# A nanobody against a DUF6894 domain-containing protein

The target, a DUF6894 domain-containing protein from Alphaproteobacteria: MPRFYINFRNADEIAKDDIGVELPSLEDARAVALISAREIVADNIKGNAKNPLEAVIITGESGEDLMTIPARDVLPESLKK

The starting nanobody: DVQLQASGGGSVQAGGSLRLSCVASQNIHRFYAVGWYRQVPGSQRERVALIYADVITYAGSVEGRFTISRDNAKNSIYLQMNNLKPEDSAVYYCRARRLRDYWGQGTQVTVSS

In silico complex, binder last:
């Protein structure tokens, strides 16, 4: 199975994933990344974070960018209004 | 800041069992990766068991003998270690990751033949 790394970016830095996870597909990695991103965004809202999540970046074993999910795409449609 | 407190280590004879606990100062469900690592003096810290999102993986040397679990109500991560072998002797560290890594202080496991 391919190995994916789920990285989190805010204005100051990228919190790089040095663990990774083996998943059957990039679509499965996206689903995993969204679960984590929603928890981070929820905490950013609760704490009125000065430096909230900007994006989630899924990379492969060579460090290549496979997918970037902007934080606004993590939100339910009703919260974007 | 997040604090992890590891406990449950001790001395046991081969074939015995131990259960390690790691208590977090924050809700453990907020961490997308939680796990247990171990280190023998002079070696690198090695992964033993990991919960990454909802995917559980084990090092091959412990598969079938160790079980990692999480109890969100108690903010705790556990490692049930059965059929222990002298080769399992190490300091065991819990790890939790969200934006940054947090490590417990370690708990010694000693398995005598």
């Amino acid at each position: 199975m391919p190995r994916f790394y789920i990285n989190f970016r805010n204005a100051d830095e990228i919190a790089k994933d040095d663990i990774g996870v083996e998943l059957p597909s990039l679509e499965d990695a996206r689903a995993v990344a969204l679960i984590s991103a929603r928890e981070i965004v929820a905490d950013n809202i609760k704490g009125n974070a000065k430096n909230p999540l900007e994006a989630v970046i899924i990379t492969g074993e060579s460090g290549e960018d496979l997918m970037t999910i902007p934080a606004r795409d993590v939100l339910p449609e009703s919260l974007k209004k | 800041d997040v604090q992890l407190q590891a406990s449950g280590g001790g001395s046991v004879q081969a074939g015995g069992s131990l259960r390690l606990s790691c208590v977090a100062s924050q809700n453990i469900h907020r961490f997308y990766a939680v796990g247990w690592y171990r280190q023998v003096p002079g070696s690198q810290r090695e992964r033993v068991a990991l919960i990454y999102a909802d995917v559980i993986t084990y090092a091959g040397s412990v598969e079938g003998r160790f079980t990692i679990s999480r109890d969100n109500a108690k903010n705790s991560i556990y490692l049930q270690m059965n059929n222990l072998k002298p080769e399992d002797s190490a300091v065991y560290y819990c790890r939790a990751r969200r934006l940054r890594d947090y490590w417990g202080q370690g708990t010694q496991v000693t398995v005598s033949s």

The site combined target strands (Ile6, Phe8, Ala15), a loop (Lys16 to Val21) and a helical face (Val32 to Asp43). It offered hydrophobic surface bordered by acidic residues, and all three nanobody CDRs reached it. Numbering runs sequentially along each chain, not by an antibody scheme.

The structures and binding outcomes were all predicted, with no experiment behind them. Each mutant was compared with the parent sequence, meaning the best design up to that point.

## Y32N + Y52K

Nanobody Tyr32 lay against target Phe8 and Ser36. Tyr52 covered target Ile6, Ile19, Gly20, Val21 and Val32 and hydrogen-bonded to Asp17. The mutant behaved in the prediction as a severely compromised binder and could not be placed reliably. Replacing both rings with polar side chains probably stripped out much of the hydrophobic contact.

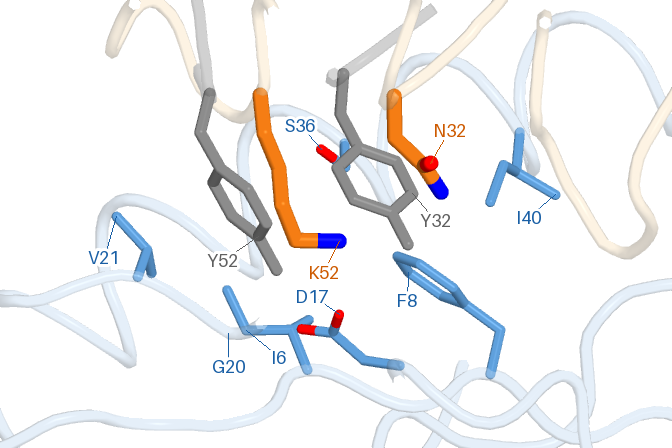
Y32N + Y52K near target Phe8, Asp17, Val21 and Ser36, with old side chains gray, new ones orange and target residues blue. Dashes in these pictures mark polar contacts in a single prediction; only those that persist from model to model count as bonds in the text.

## Y52R + A53I

In CDR2, Tyr52 lay along the target loop and Ala53 touched target Val32. Against the parent sequence, the pair lowered predicted affinity. No dependable pose emerged, so the lost ring and the added bulk at 53 were both possible causes.

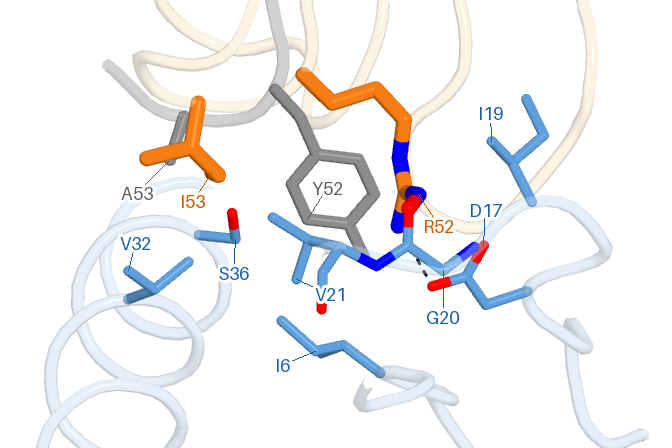
Y52R + A53I with target Asp17, Ile19, Val21 and Val32.

## L99M

Leu99 in CDR3 sat against target Phe8 and Ile40. L99M probably improved binding in the model, and the mutant became the parent sequence. Methionine kept the same partners, so the contacts did not explain the gain, though its flexible, unbranched chain may have fitted between them better.

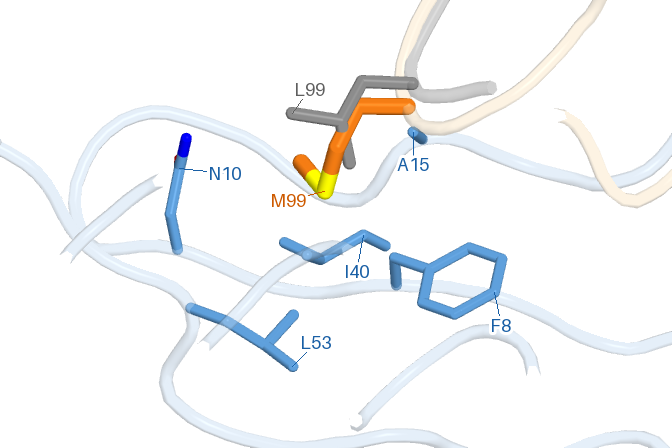
L99M with target Phe8, Ala15 and Ile40.

## A53E + R98Y

Nanobody Ala53 touched target Val32, and Arg98 formed a salt bridge with target Asp43. With these mutations the predicted hold loosened greatly, and the pose became uncertain. A carboxylate beside hydrophobic surface and a lost ion pair could each have contributed.

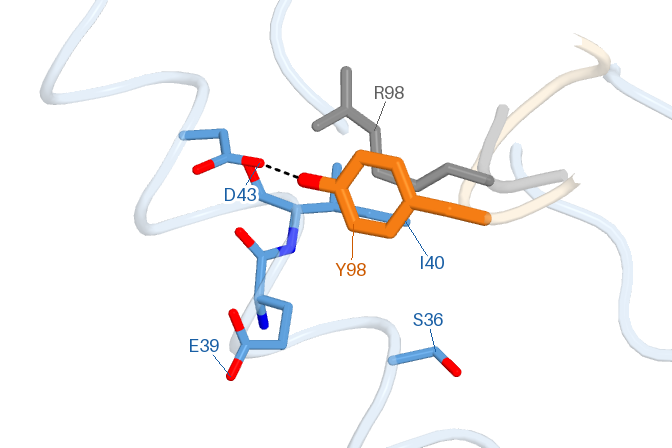
R98Y with target Glu39, Ile40 and Asp43.

## R30N + Y52R + R97I

Nanobody Arg30 paired with target Asp43, Tyr52 covered the target loop, and Arg97 hydrogen-bonded to the backbone of target Lys16. The mutant's computed standing was far below the parent's, with no trustworthy pose. All three CDRs had changed, so no single mutation could be blamed.

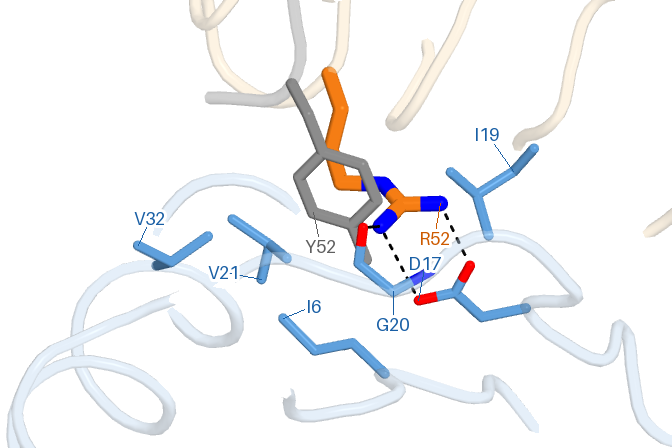
Y52R with target Ile6, Asp17, Ile19 and Val21.

## A33R + L50R

Nanobody Ala33 grazed target Ile19, and Leu50 rested on it. This mutant was modelled as a much poorer binder and found no convincing placement. Long, charged side chains probably crowded the isoleucine, despite the target aspartates nearby.

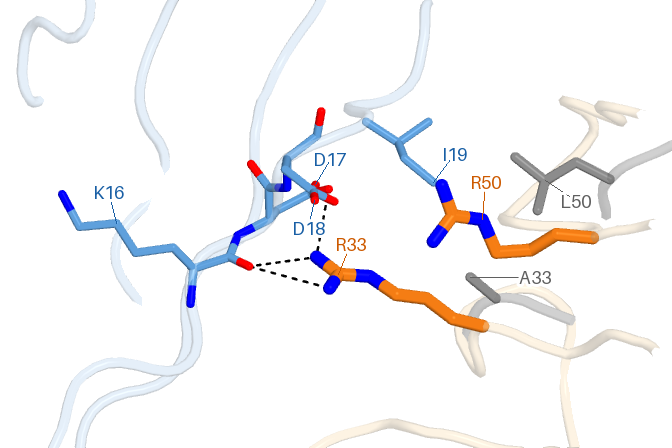
A33R + L50R with target Asp17, Asp18 and Ile19.

## R97M

Nanobody Arg97 donated a hydrogen bond to the backbone of target Lys16. Relative to the parent, R97M reduced predicted affinity. Methionine settled against target Ile19 instead, which apparently did not make up for losing a hydrogen-bond donor and a positive charge beside an acidic loop.

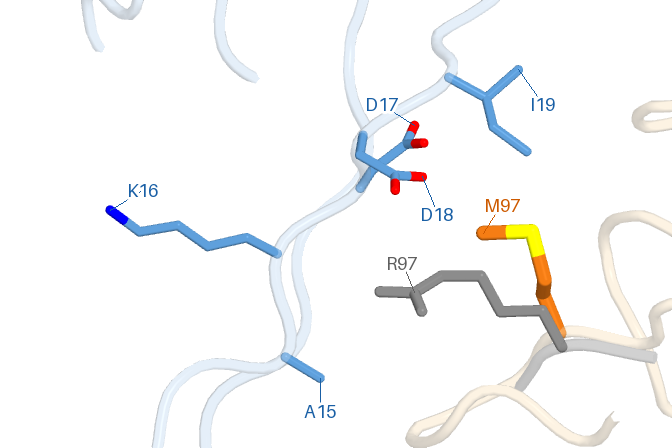
R97M with target Lys16, Asp17, Asp18 and Ile19.

## R95N + M99K

Nanobody Arg95 bridged to target Asp18 and leaned on Ile19, while Met99 contacted target Phe8 and Ile40. The pair was expected to impair binding badly, and no reliable pose was found. It removed an ion pair and brought charge to a hydrophobic patch, either of which might have been costly.

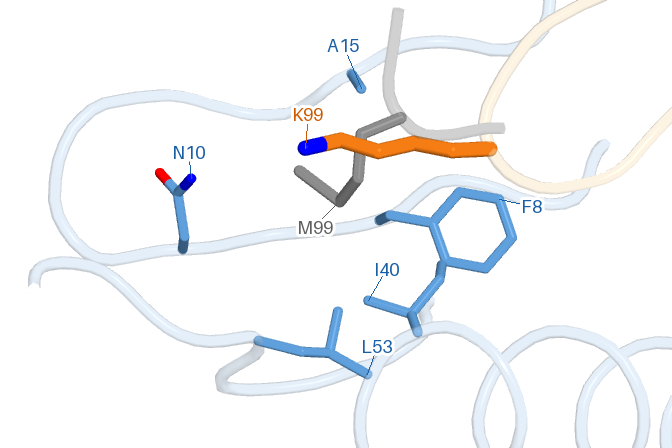
M99K with target Phe8, Ala15 and Ile40.

## Y52R

Nanobody Tyr52 spanned target Ile6 and Ile19 to Val21, with its hydroxyl on Asp17. With arginine there, the modelled grip slackened sharply and the pose was unresolved. This mutation was thus damaging by itself, probably because arginine could not reproduce the ring's packing, whatever its attraction to aspartate.

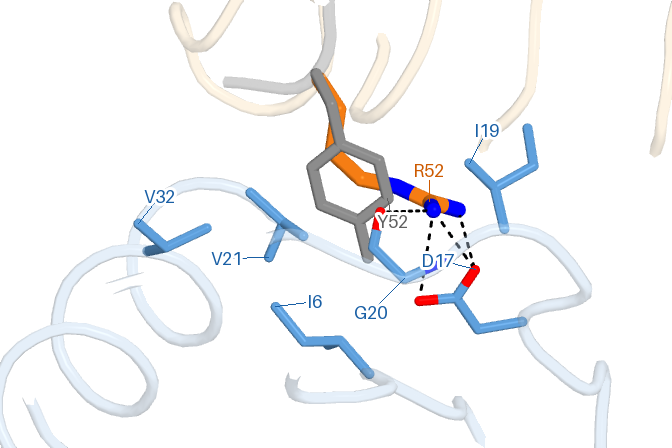
Y52R with target Asp17, Ile19, Gly20 and Val21.

## Y52K

This mutation replaced the same nanobody tyrosine, lying on the target loop and bonded to Asp17. The mutant was predicted to underperform the parent by a wide margin, again without a credible pose. As with arginine, a flexible cation seemed a poor substitute for a flat aromatic surface.

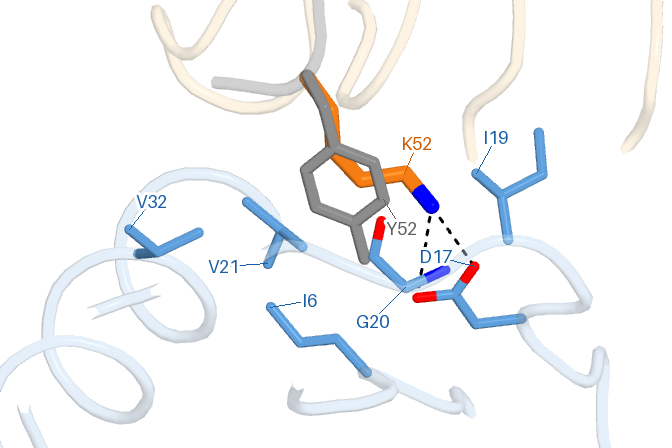
Y52K with target Ile6, Asp17, Ile19 and Val21.

## A53G

Nanobody Ala53 presented its methyl group to target Val32. A53G behaved as a weaker binder in the calculation. Glycine made no lasting contact, so a small piece of packing was lost, and CDR2 may also have become floppier.

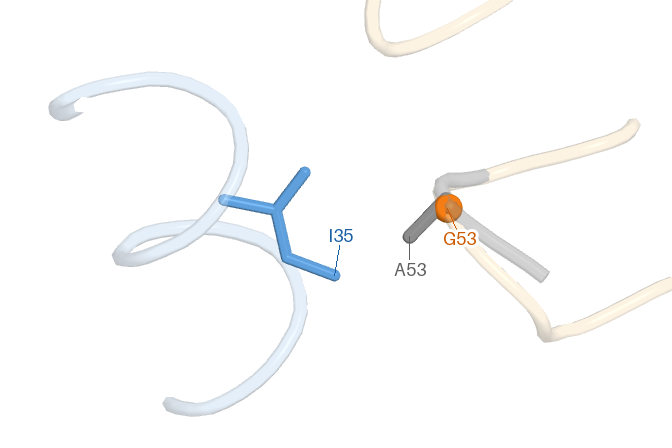
A53G beside target Ile35, with the old binder laid onto the new pose.

## R95T + R97S

Nanobody Arg95 paired with target Asp18 and touched Ile19, and Arg97 bound the target's Lys16 backbone. With the parent as baseline, predicted affinity fell steeply, and the mutant had no well-defined pose. Short, neutral side chains probably lacked the reach and charge to hold this acidic loop.

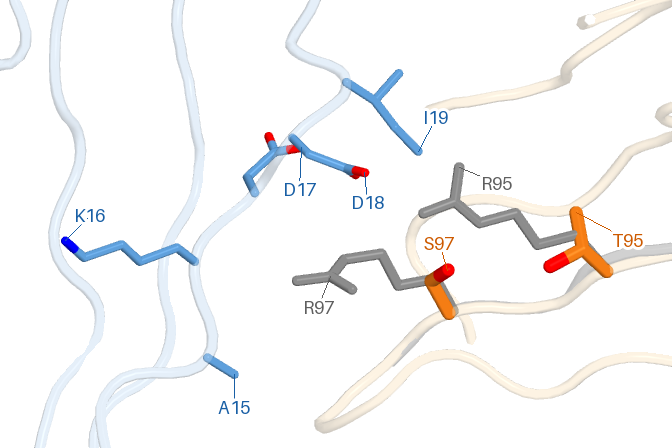
R95T + R97S near target Lys16 to Ile19, with the mutant laid onto the earlier design's pose.

## H29S + M99L

Nanobody His29 only brushed target Glu39, while Met99 lay on target Phe8 and Ile40. The pair probably impaired binding in the model. Ser29 made no stable contact, and Leu99 touched Phe8 and Ala15 but not Ile40. Nanobody Arg30 also came near the like-charged target Lys46. The result fitted the earlier preference for methionine, though H29S may have contributed.

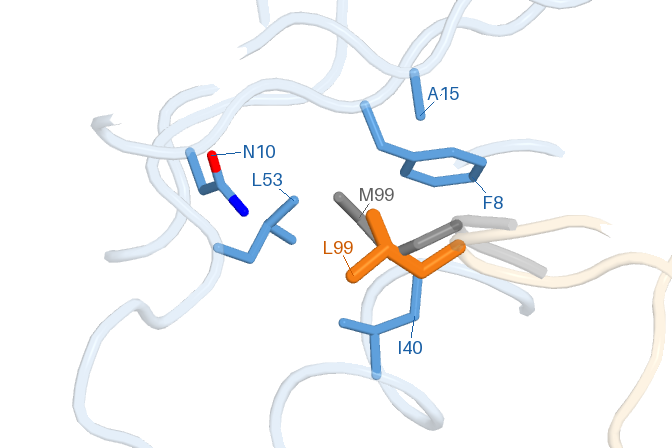
M99L with target Phe8, Ala15 and Ile40.

## D54N + D101S

Nanobody Asp54 had no persistent partner, and Asp101 sat close to target Asp18. With these mutations the predicted hold tightened, and the mutant became the parent sequence. Neither new residue made steady contact. Elsewhere, nanobody Arg30 gained a salt bridge to target Glu39 while nearing Lys46, and Tyr52 lost touch with target Ile6. Less repulsion from the acidic site was the likely benefit, but the two mutations were not separated.

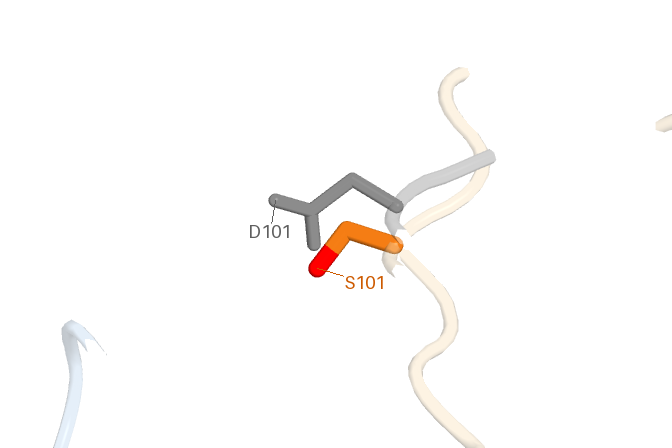
D101S, with no target residue close enough to be drawn.

## L50G + R100N

Nanobody Leu50 rested on target Ile19, and Arg100 formed a salt bridge with target Glu13. In the prediction this mutant underperformed the parent. Gly50 lost contact, Asn100 merely skimmed target Ala15, and the bridge from nanobody Arg30 to Glu39 disappeared. New packing elsewhere, including nanobody Tyr37 on Ile19, apparently did not compensate.

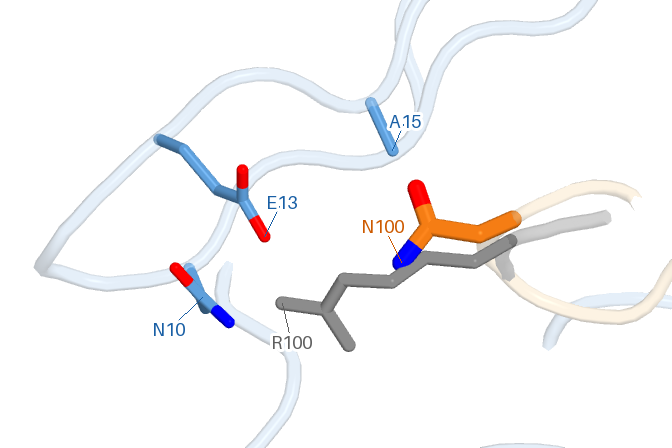
R100N with target Asn10, Glu13 and Ala15.

## Y52F + R98H

Nanobody Tyr52 lay on the target loop and hydrogen-bonded to Asp17, while Arg98 touched target Ile40 and paired with Asp43. The mutant was computed to be a far weaker binder. Phe52 kept hydrophobic packing but lost the Asp17 bond. His98 hydrogen-bonded to Asp43 and the target's Glu39 backbone, while nanobody Arg30 lost Glu39. The missing hydroxyl was a plausible cause, though the change at 98 could not be excluded.

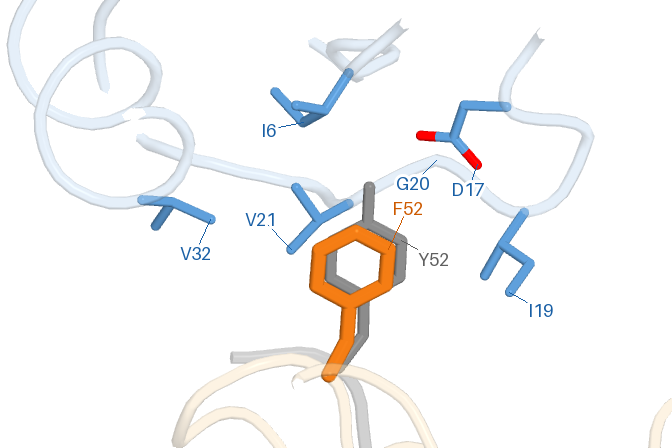
Y52F with target Ile6, Asp17, Val21 and Val32.

## L50V + R97K + R98S

Nanobody Leu50 contacted target Ile19. Arg97 now bridged to target Asp17 and bound the backbone of Ile6 and Ala15, and Arg98 engaged target Ile40 and Asp43. Measured against the parent's prediction, the set raised expected affinity, and it was carried forward.

Val50 stayed on Ile19, Lys97 only grazed the loop, and Ser98 made no regular contact. Nanobody Arg30 lost Glu39 and Ala53 lost Val32, but Tyr32 gained target Ile40 and Tyr52 gained Ile6 and Val32. Smaller side chains may have let the tyrosines seat more fully, although no one mutation could be credited.

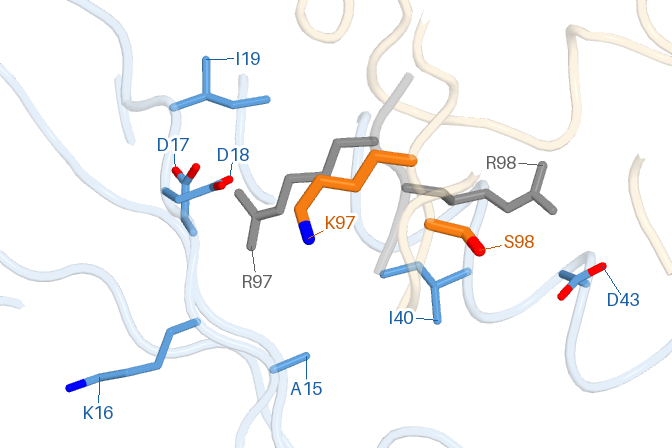
R97K + R98S with target Lys16 to Ile19, Ile40 and Asp43.

## Y32F + V50I + Y52S

Nanobody Tyr32 covered target Phe8, Ser36, Glu39 and Ile40, Val50 touched Ile19, and Tyr52 held its broad patch around Asp17 and Val21. The set was predicted to impair binding severely and yielded no secure pose. Shrinking Tyr52 to serine was the likeliest cause, the other mutations being conservative.

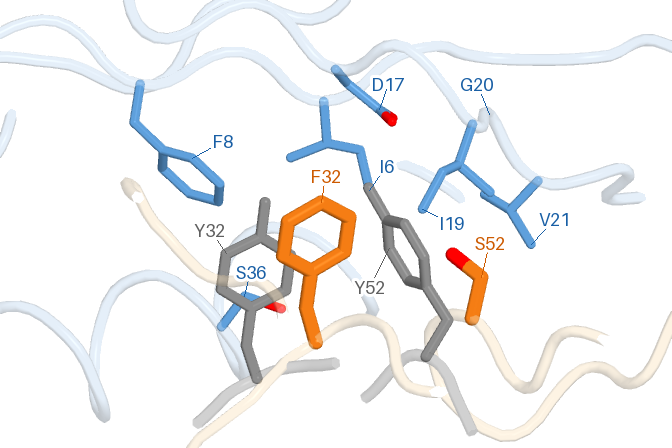
Y32F + Y52S with target Phe8, Asp17, Val21 and Ser36.

## H29F + N54D + M99L

Nanobody His29 brushed target Glu39, Asn54 now rested on target Ile35, and Met99 touched target Phe8, Ala15 and Ile40. The modelled hold loosened greatly. Phe29 still only grazed Glu39, Asp54 left Ile35, and Leu99 missed Ile40. Nanobody Tyr32 and Ala53 also lost Ile40 and Ile35, respectively. Restoring a negative charge and the leucine probably weakened packing along the target helix.

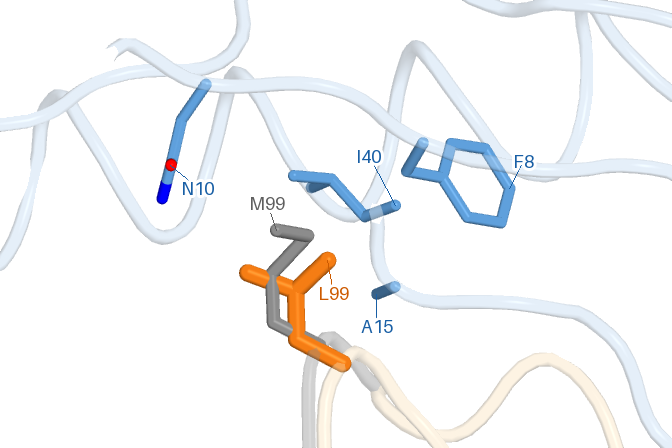
M99L with target Phe8, Asn10, Ala15 and Ile40.

## The final design

The best design overall carried L50V + D54N + R97K + R98S + L99M + D101S. It was predicted to bind far better than the start, with moderate confidence in the interface.

Its sequence: DVQLQASGGGSVQAGGSLRLSCVASQNIHRFYAVGWYRQVPGSQRERVAVIYANVITYAGSVEGRFTISRDNAKNSIYLQMNNLKPEDSAVYYCRAKSMRSYWGQGTQVTVSS

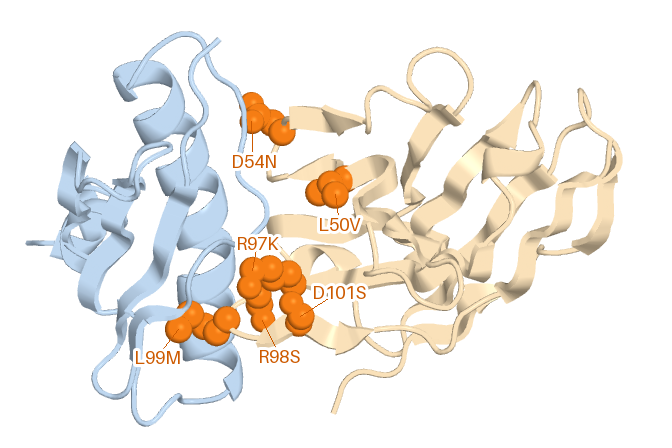
The final complex, with the target pale blue, the binder pale orange and side chains that differ from the start as orange spheres.

## What this target wants

The predictions favored a hydrophobic center with polar support. Nanobody Tyr52 supplied a ring over the target's Ile6, Val32 and loop, plus a hydroxyl for Asp17, and every mutant that replaced it fared worse. Tyr32 and Met99 covered target Phe8 and Ile40, with methionine preferred to leucine. Aliphatic residues at 50 and 55 suited target Ile19 and Val21, and alanine beat glycine at 53.

At the rim, the favored designs kept nanobody Arg30 against target Asp43 and Arg95 against Asp18, although neither was tested alone. They had a cation at 97 and neutral residues at 54 and 101, while the salt bridge from 98 proved dispensable in combination. The predictions argued against extra acidic side chains facing this site, and against charged residues at 50, 52 or 99, where the target offered mostly hydrophobic surface.